The target is the GTP-binding protein Era from a Paracoccaceae bacterium, in a sequence that may represent a single domain. Its site consists of a loop and helix near the N-terminus, together with the C-terminal tail. The binder is a nanobody, and residues are numbered sequentially along each chain, not by an antibody convention. Every structure and binding outcome described here is computed, not measured.

Target sequence: MQDKSDVRITAEIWIAAYRASLERQGIPIYINKAGDKSAGAILVKVSTTGGHASLYHRVPNMNGQRFWTIFDTNAQEVINETINKQCSFDPDLWVLEIEDPKGRHLLDEFNF

Starting nanobody: EVQLVESGGGLVQAGGSLRLSCVASGITISDLLLAWYRQPPGNERDWVATIFDALTSYADSVKGRFTVSRDNAKNTLYLQMNSLEPEDTATYYCWDLLNPIWGQGTLVTVSS

Co-folded model of the target and the binder:
């Protein structure tokens, strides 16, 4: 497989493709905050039952490839405070929320 | 077996037009996150355009001159290239971003 860091895709297209994949599996996903359609960074909050969530973000490796990794796992309120702080620093940020009792997110398929 | 096969390349004078085709087999094109890339002689591959559903995005160097589209009945992705310039000379590839496979490409040569 070619290095996915060569992929250039707008945030809008990435999000549309990601939502479509989750919807095909019956996993609810919401856009809690829209960001810049061209280049906005994306946070993905994965909410489970029991009042907890994991927050994911993309980070580059040494080769410039981007991979999703956990930023934090905590109570919903703590994750929401983290999201609000990040949005205050970067108003172009997208925030997506997945609701799934088992924490399914499919982000491993979207490391681009 | 999933395959993407590019065609429609050739020699054209500057200012001319070409339409490239990418025919998919073994997979339905309407569900795919697809991109056109090009590799100029002696250089690395450059992103050209991306399409998912009704959403499209273009590299600045081709915006306004190139149009990506698809025909779901023919399972084919198109790249309409207008106002061609010598700098557009390259081998053009279509690529499925979620299931990355590269074909042989189709050569476009733009003479001055």
């Amino acid at each position: 497989m070619q290095d996915k860091s060569d992929v250039r895709i707008t945030a809008e297209i990435w999000i549309a493709a990601y939502r479509a994949s989750l919807e095909r599996q019956g996993i609810p996903i919401y856009i809690n905050k829209a960001g810049d359609k061209s280049a906005g960074a994306i946070l993905v909050k994965v909410s489970t039952t029991g009042g907890h969530a994991s927050l994911y973000h993309r980070v580059p490796n040494m080769n410039g490839q981007r991979f999703w990794t956990i930023f934090d796992t905590n109570a919903q309120e703590v994750i929401n405070e983290t999201i609000n702080k990040q949005c205050s620093f970067d108003p172009d940020l997208w925030v997506l929320e997945i609701e799934d009792p088992k924490g399914r997110h499919l982000l491993d398929e979207f490391n681009f | 077996e999933v395959q993407l096969v590019e065609s429609g390349g050739g020699l054209v004078q500057a200012g001319g037009s070409l339409r490239l085709s990418c025919v998919a087999s073994g997979i339905t094109i309407s569900d795919l996150l697809l991109a056109w890339y090009r590799q100029p002689p002696g250089n690395e591959r450059d992103w050209v355009a991306t399409i998912f559903d009704a959403l499209t995005s273009y590299a600045d160097s081709v915006k306004g001159r190139f149009t990506v589209s698809r025909d779901n009945a023919k399972n084919t992705l198109y790249l309409q290239m207008n106002s061609l310039e010598p700098e557009d000379t390259a081998t053009y590839y279509c690529w499925d971003l979620l299931n990355p496979i590269w074909g042989q490409g189709t050569l476009v040569t733009v003479s001055s």

In the starting model, the binder's CDR1 places Leu33 against Ile9 and Phe112 of the target. From CDR2, Thr50 hydrogen-bonds to the backbone of Arg8 and packs against Ile9, Phe52 covers the helical residues Ala16, Ala17 and Ala20, and Leu55 meets Glu12 and Ile13. From CDR3, Leu97 touches Val7, Leu98 lies against Phe110 and Phe112, and Pro100 rests on Lys4. Framework Trp47 leans on Arg8. Each variant is compared with the reference, the best design up to that point, and all mutations are in the binder.

Leu98Phe, placed in the starting design, is predicted to be unfavorable to binding. Leu98 fits against the target's Phe110 and Phe112, and an aromatic ring is a natural partner for such residues, yet the variant has no reliable docked position. The larger, stiffer side chain may be hard to accommodate in this setting.

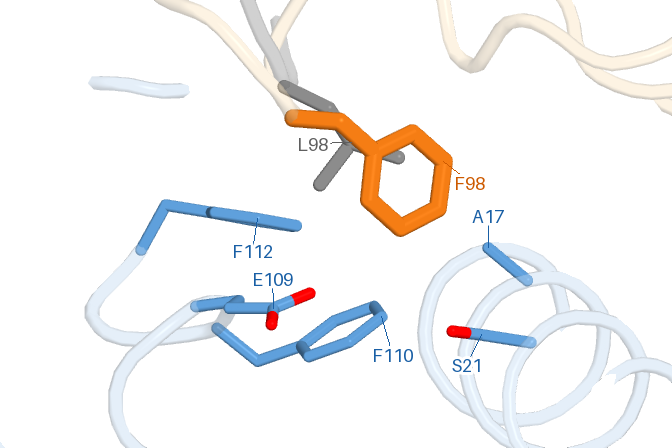
Leu98Phe near the target's Phe110 and Phe112, with the old side chain gray, the new one orange and target residues blue. In every panel, a dashed line is a polar contact in that particular model; the discussion ignores those that don't recur across predictions.

Versus the reference, Leu33Ile/Leu55Ile/Pro100Asp is expected to bind worse. Both isoleucines keep the size of leucine but move its branch point closer to the backbone, while aspartate puts a charge where proline rests on the target's Lys4. No dependable complex emerges, and the three effects cannot be separated.

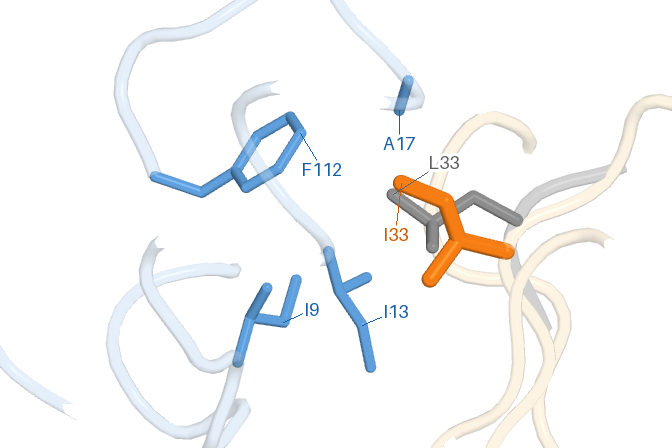
Leu33Ile with the target's Ile9, Ile13, Ala17 and Phe112.

The likely effect of Pro100Arg is that binding gets neither stronger nor weaker. The CDR3 proline's contact with the target's Lys4 disappears, and arginine finds no lasting partner, which suggests that this contact contributes little. The starting design remains the reference.

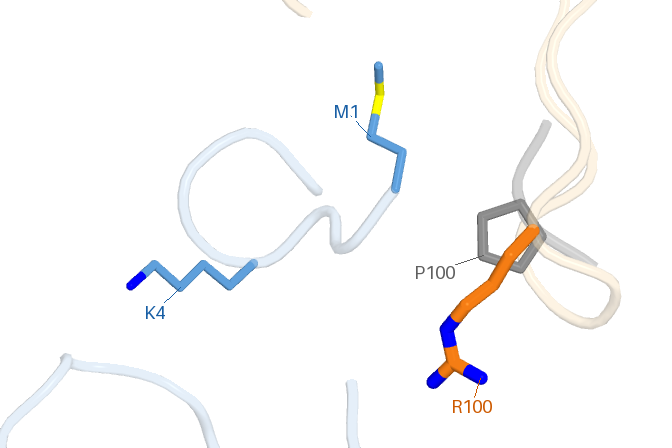
Pro100Arg with the target's Met1 and Lys4.

Ser57Gly/Pro100Met appears in the predictions to be unfavorable to binding. In CDR2, Ser57 only grazes the target's Thr10 and Ile13, and glycine removes that side chain while freeing the backbone. Methionine likewise lifts the constraint of the proline ring. Added flexibility might explain why the variant's placement is uncertain, but neither mutation is tested alone.

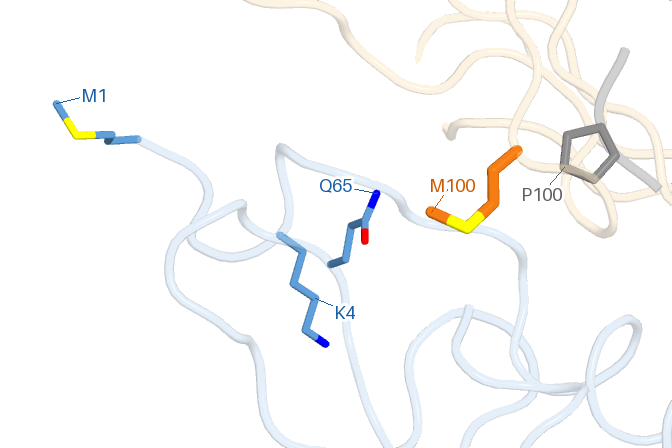
Pro100Met with the target's Met1, Lys4 and Gln65.

Against the reference, Asp31Asn/Leu97Tyr is predicted to bind better. Where Leu97 touches Val7, the longer Tyr97 reaches the target's Ile9 and Phe112 and hydrogen-bonds to the backbone of Arg8. Tyrosine suits such a spot, offering a ring to nonpolar neighbors and a hydroxyl to polar ones. In CDR1, Asp31 has no steady partner, whereas Asn31 brushes the target's Arg24, and nearby Leu33 gains contact with Ala17. The new contacts point toward Tyr97, though the credit belongs to the pair. This variant becomes the reference.

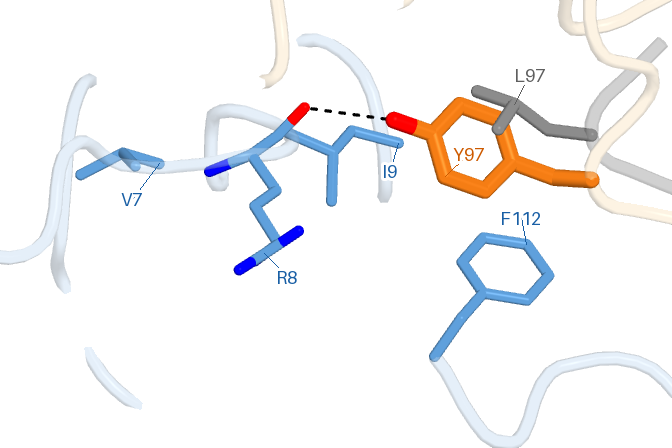
Leu97Tyr with the target's Val7, Arg8, Ile9 and Phe112.

The modelled effect of Asn31Trp/Leu33Tyr/Phe52Trp is that binding gets much weaker. All three side chains grow, including the two that already lie against the target's Ala17. Alanines leave a helix face flat and let a partner approach closely, so the extra bulk may hold the proteins apart. No credible binding arrangement remains to confirm this.

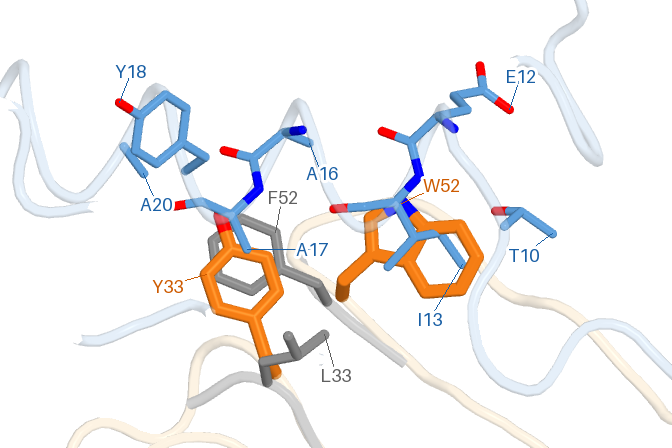
Phe52Trp and Leu33Tyr overlaid on the reference pose, with the target's Ile13, Ala16, Ala17 and Ala20.

Phe52His/Leu55Ile/Ser57Ile, introduced into the reference, is computed to be strongly unfavorable to binding. Histidine offers a smaller, polar ring to the target's alanine patch, which has no side-chain hydrogen-bond partners for it. The isoleucines add branching close to the CDR2 backbone, at positions facing the target's Ile13. Any of these could account for the lack of a well-defined complex.

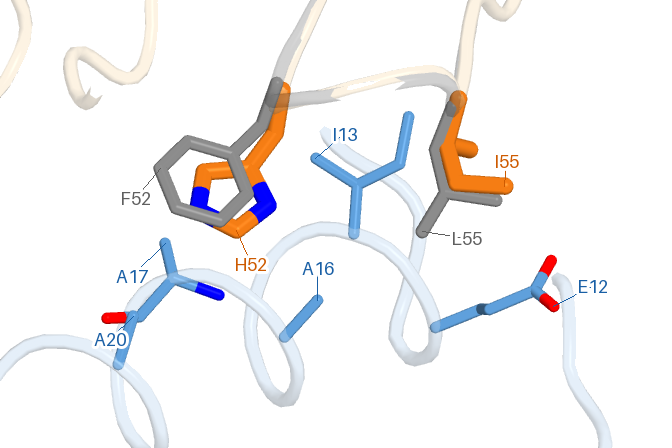
Leu55Ile and Phe52His overlaid on the reference pose, with the target's Glu12, Ile13, Ala16, Ala17 and Ala20.

Compared with the reference, Leu33Tyr/Leu55Ile/Tyr97Glu is expected to bind far worse. Glutamate replaces the ring lying against the target's Ile9 and Phe112 with a charge that would be costly to bury, and Tyr33 brings more bulk toward the same residues. The variant cannot be placed with confidence. Leu33Tyr and Leu55Ile have both appeared in weaker variants already, but always with other mutations.

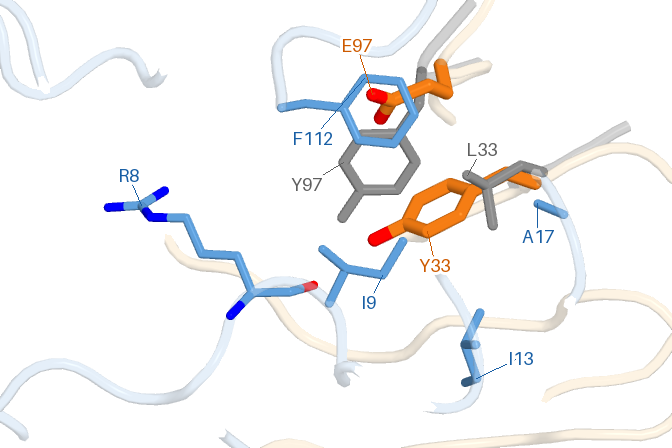
Leu33Tyr and Tyr97Glu overlaid on the reference pose, with the target's Arg8, Ile9, Ile13, Ala17 and Phe112.

The predicted consequence of Leu55Pro/Thr56Val is much weaker binding. In the reference, Leu55 covers the target's Glu12 and Ile13, while Thr56 just reaches Ile13. Proline shortens that cover and restricts the backbone, and valine removes a hydroxyl. A distorted CDR2 is a plausible cause, although the model gives no trustworthy geometry.

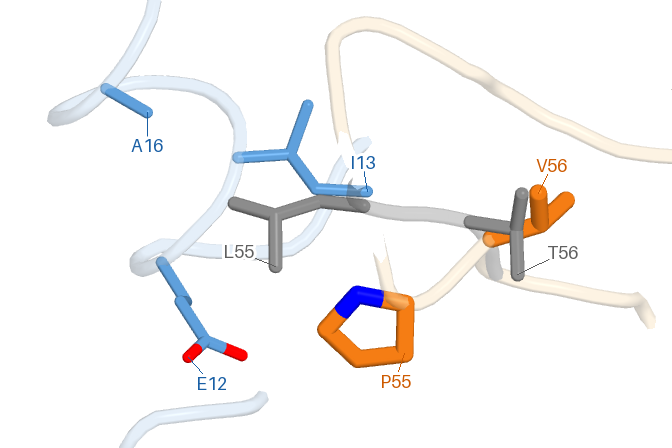
Leu55Pro and Thr56Val overlaid on the reference pose, with the target's Glu12, Ile13 and Ala16.

In the reference background, Phe52Met/Leu98Phe seems from the modelling to be unfavorable to binding. Here the complex stays well defined. Met52 keeps the target's Ala16 and Ala17 but loses Ala20, while Phe98 meets the same Phe110 and Phe112 as leucine. A flexible chain may cover the flat helix face less well than a ring, though Leu98Phe could also contribute.

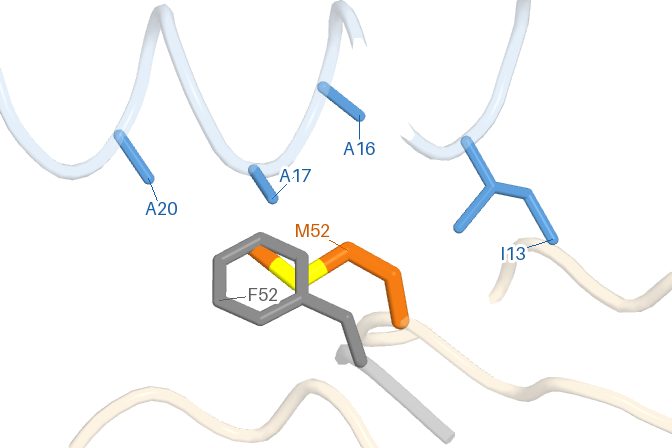
Phe52Met with the target's Ile13, Ala16, Ala17 and Ala20.

Versus the reference, Leu55Ala/Tyr97Pro is predicted to bind far worse. Alanine removes most of the side chain that meets the target's Glu12 and Ile13. Proline removes both the ring and the hydroxyl that tyrosine presents to Arg8, Ile9 and Phe112. Giving up two packing sites at once probably explains why no convincing complex forms.

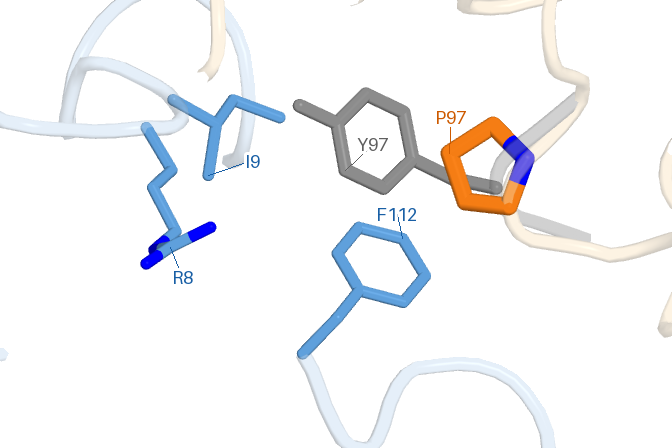
Tyr97Pro overlaid on the reference pose, with the target's Arg8, Ile9 and Phe112.

The expected effect of Ser57Asp is that binding gets much stronger. Serine makes only glancing contact with the target's Thr10 and Ile13, whereas aspartate packs against Thr10. A slightly larger polar side chain may fit better beside this small polar residue. The gain belongs to this one mutation, but no new salt bridge or hydrogen bond appears, and the contacts do not explain its size. Asp57 is carried into the new reference.

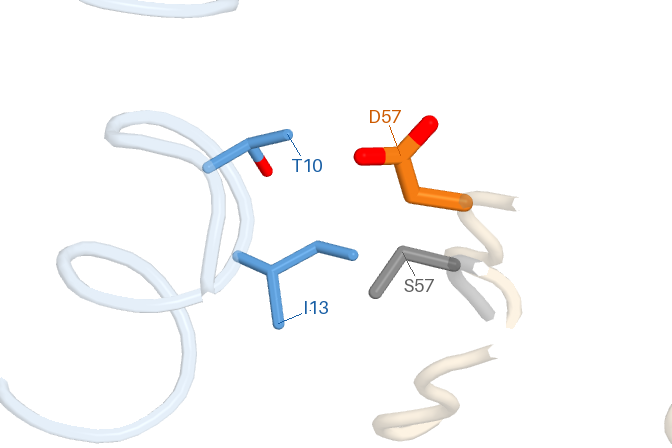
Ser57Asp with the target's Thr10 and Ile13.

Phe52Tyr/Thr56Asn/Pro100Lys, placed in this reference, is predicted to be unfavorable to binding. Tyr52 holds the target's Ala16 and Ala17 but not Ala20, Asn56 skims Ile13 as threonine does, and Lys100 gives up the Lys4 contact. Elsewhere, framework Glu44 trades its proximity to the like-charged target Asp6 for contact with Lys4, and framework Arg45 forms a salt bridge with Asp3. The binder's Thr50 also recovers its hydrogen bond to the Arg8 backbone, which the reference lacks. These attractive-looking additions do not secure a better result.

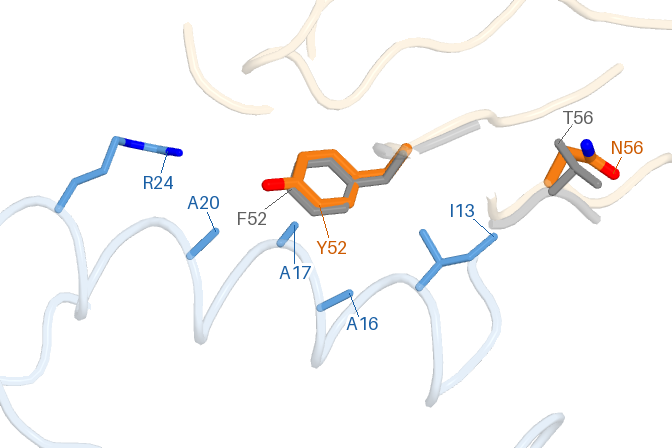
Phe52Tyr and Thr56Asn with the target's Ile13, Ala16, Ala17, Ala20 and Arg24.

Relative to the reference, Phe52Tyr/Thr56Asn/Leu98Phe is computed to bind worse. Tyr52 again misses the target's Ala20, while Asn56 and Phe98 keep the partners of the residues they replace. The binder's Leu33 also loses touch with Ala17, so looser packing along the helix is a possible cause.

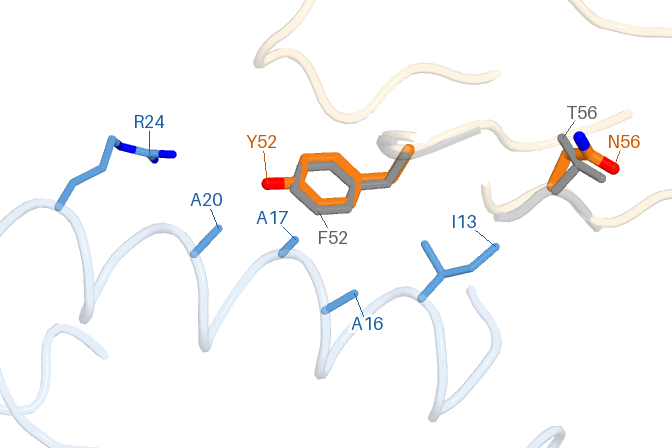
Phe52Tyr and Thr56Asn beside the target's Ile13, Ala16, Ala17 and Ala20.

The likely effect of Leu33Met/Tyr97Phe/Leu98Val is that binding gets much weaker. All three positions touch the target's Phe112 in the reference. Methionine is more flexible than leucine, valine is shorter, and phenylalanine lacks the hydroxyl of Tyr97, which here packs on Val7 and Ile9 and bonds to the Arg8 backbone. The variant has no reliable docked position, suggesting that hydrophobicity alone is not enough around Phe112.

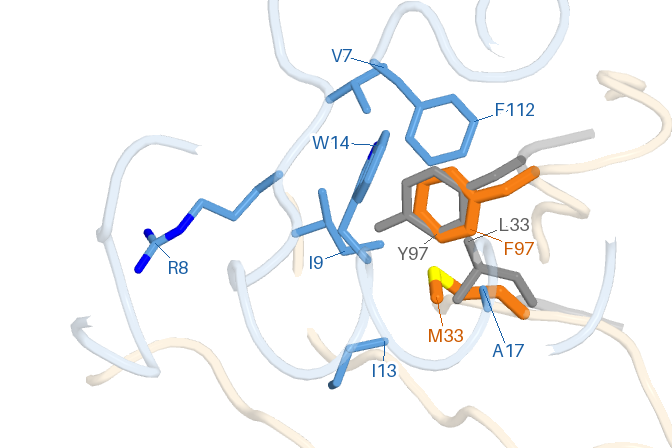
Tyr97Phe and Leu33Met overlaid on the reference pose, with the target's Val7, Arg8, Ile9, Ala17 and Phe112.

Leu33Ile/Phe52Tyr/Leu98Phe, added to the reference, is predicted to be favorable to binding. Ile33 keeps the target's Ile9, Ala17 and Phe112 and adds Ile13. Tyr52 covers Ala16 and Ala17 without Ala20, and Phe98 stays against Phe110 and Phe112. The binder's Asn31 now hydrogen-bonds to Arg24, and Glu44 is no longer close to the target's Asp6. The Arg8 backbone gains a hydrogen bond from Thr50 and loses the one from Tyr97.

This variant differs from the weaker Phe52Tyr/Thr56Asn/Leu98Phe only in having Ile33 and retaining Thr56. Isoleucine may therefore supply helix packing that suits the two new aromatic residues, although it is not isolated and also occurs in an earlier, weaker combination. All three mutations enter the reference.

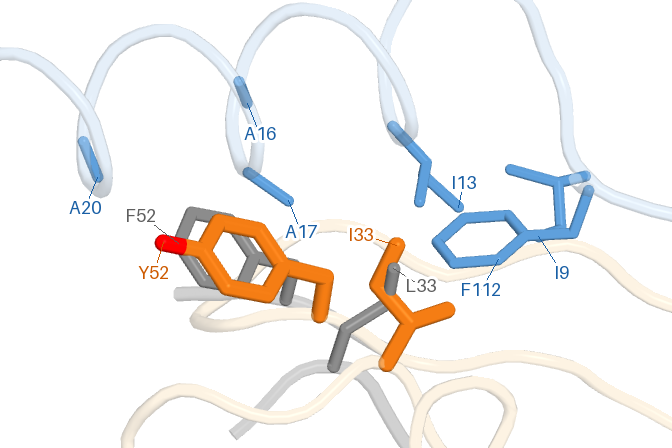
Leu33Ile and Phe52Tyr with the target's Ile9, Ile13, Ala16, Ala17, Ala20 and Phe112.

Versus the reference, Thr56Asn/Asp57Thr is expected to bind better. Asn56 still only grazes the target's Ile13, and Thr57 packs against Thr10 as aspartate does, so a negative charge at 57 is evidently not essential in this setting. Framework Trp47 gains contact with the target's Asp6 and Val7, perhaps through a slight reseating of the nanobody against the loop. Both mutations are kept, with their individual shares unknown.

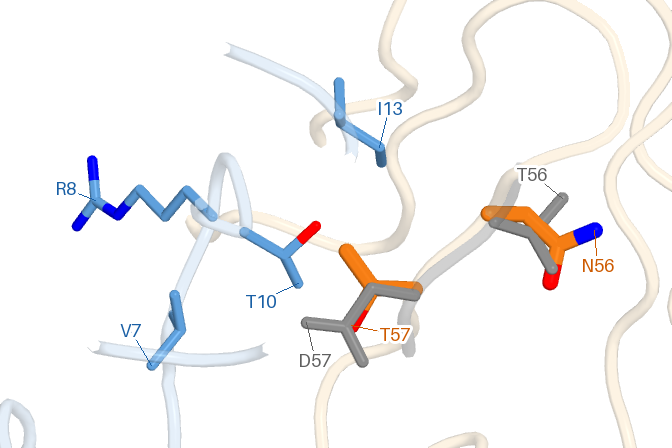
Asp57Thr and Thr56Asn with the target's Val7, Arg8, Thr10 and Ile13.

This last variant is the best overall, with a confidently modelled interface and far better predicted binding than the starting design. It carries Asp31Asn/Leu33Ile/Phe52Tyr/Thr56Asn/Ser57Thr/Leu97Tyr/Leu98Phe.

Final nanobody: EVQLVESGGGLVQAGGSLRLSCVASGITISNLILAWYRQPPGNERDWVATIYDALNTYADSVKGRFTVSRDNAKNTLYLQMNSLEPEDTATYYCWDYFNPIWGQGTLVTVSS

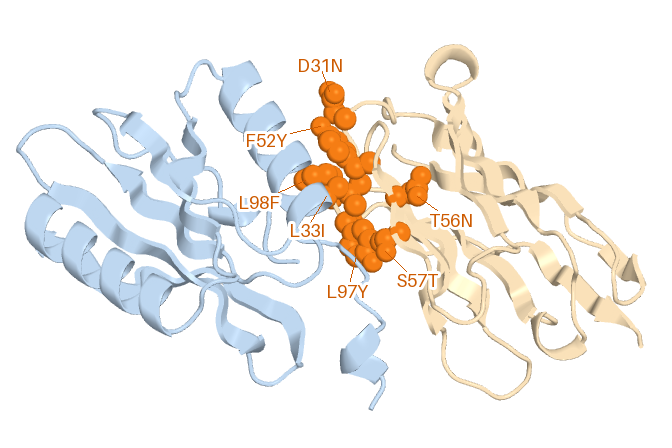
The whole final complex, with the target pale blue, the binder pale orange and side chains that differ from the start as orange spheres.

For this target, the predictions favor a closely fitted nonpolar center. Binder position 33 suits a branched aliphatic residue, finally isoleucine against Ile13, Ala17 and Phe112. Tyrosine at 97 covers Ile9 and Phe112, and position 98 presents leucine or, in the right company, phenylalanine to Phe110 and Phe112. On the helix, the preference is for phenylalanine or tyrosine at 52 over Ala16 and Ala17, and leucine at 55 against Glu12 and Ile13.

Around that center, the models favor aspartate or threonine at 57 beside the target's Thr10, and Trp47 along Asp6, Val7 and Arg8. Hydrogen bonds run from the binder's Asn31 to Arg24, from Thr50 to the Arg8 backbone, and from framework Asp60 to Ser5. Position 100 appears to contribute little.

The predictions argue against tyrosine at 33, tryptophan, histidine or methionine at 52, and any of the replacements tried for Leu55 or Tyr97, with the caution that all were tested in combinations. They also discourage judging a side chain apart from its neighbors: Phe98 lowers predicted binding on its own in the starting design, yet belongs to the best one.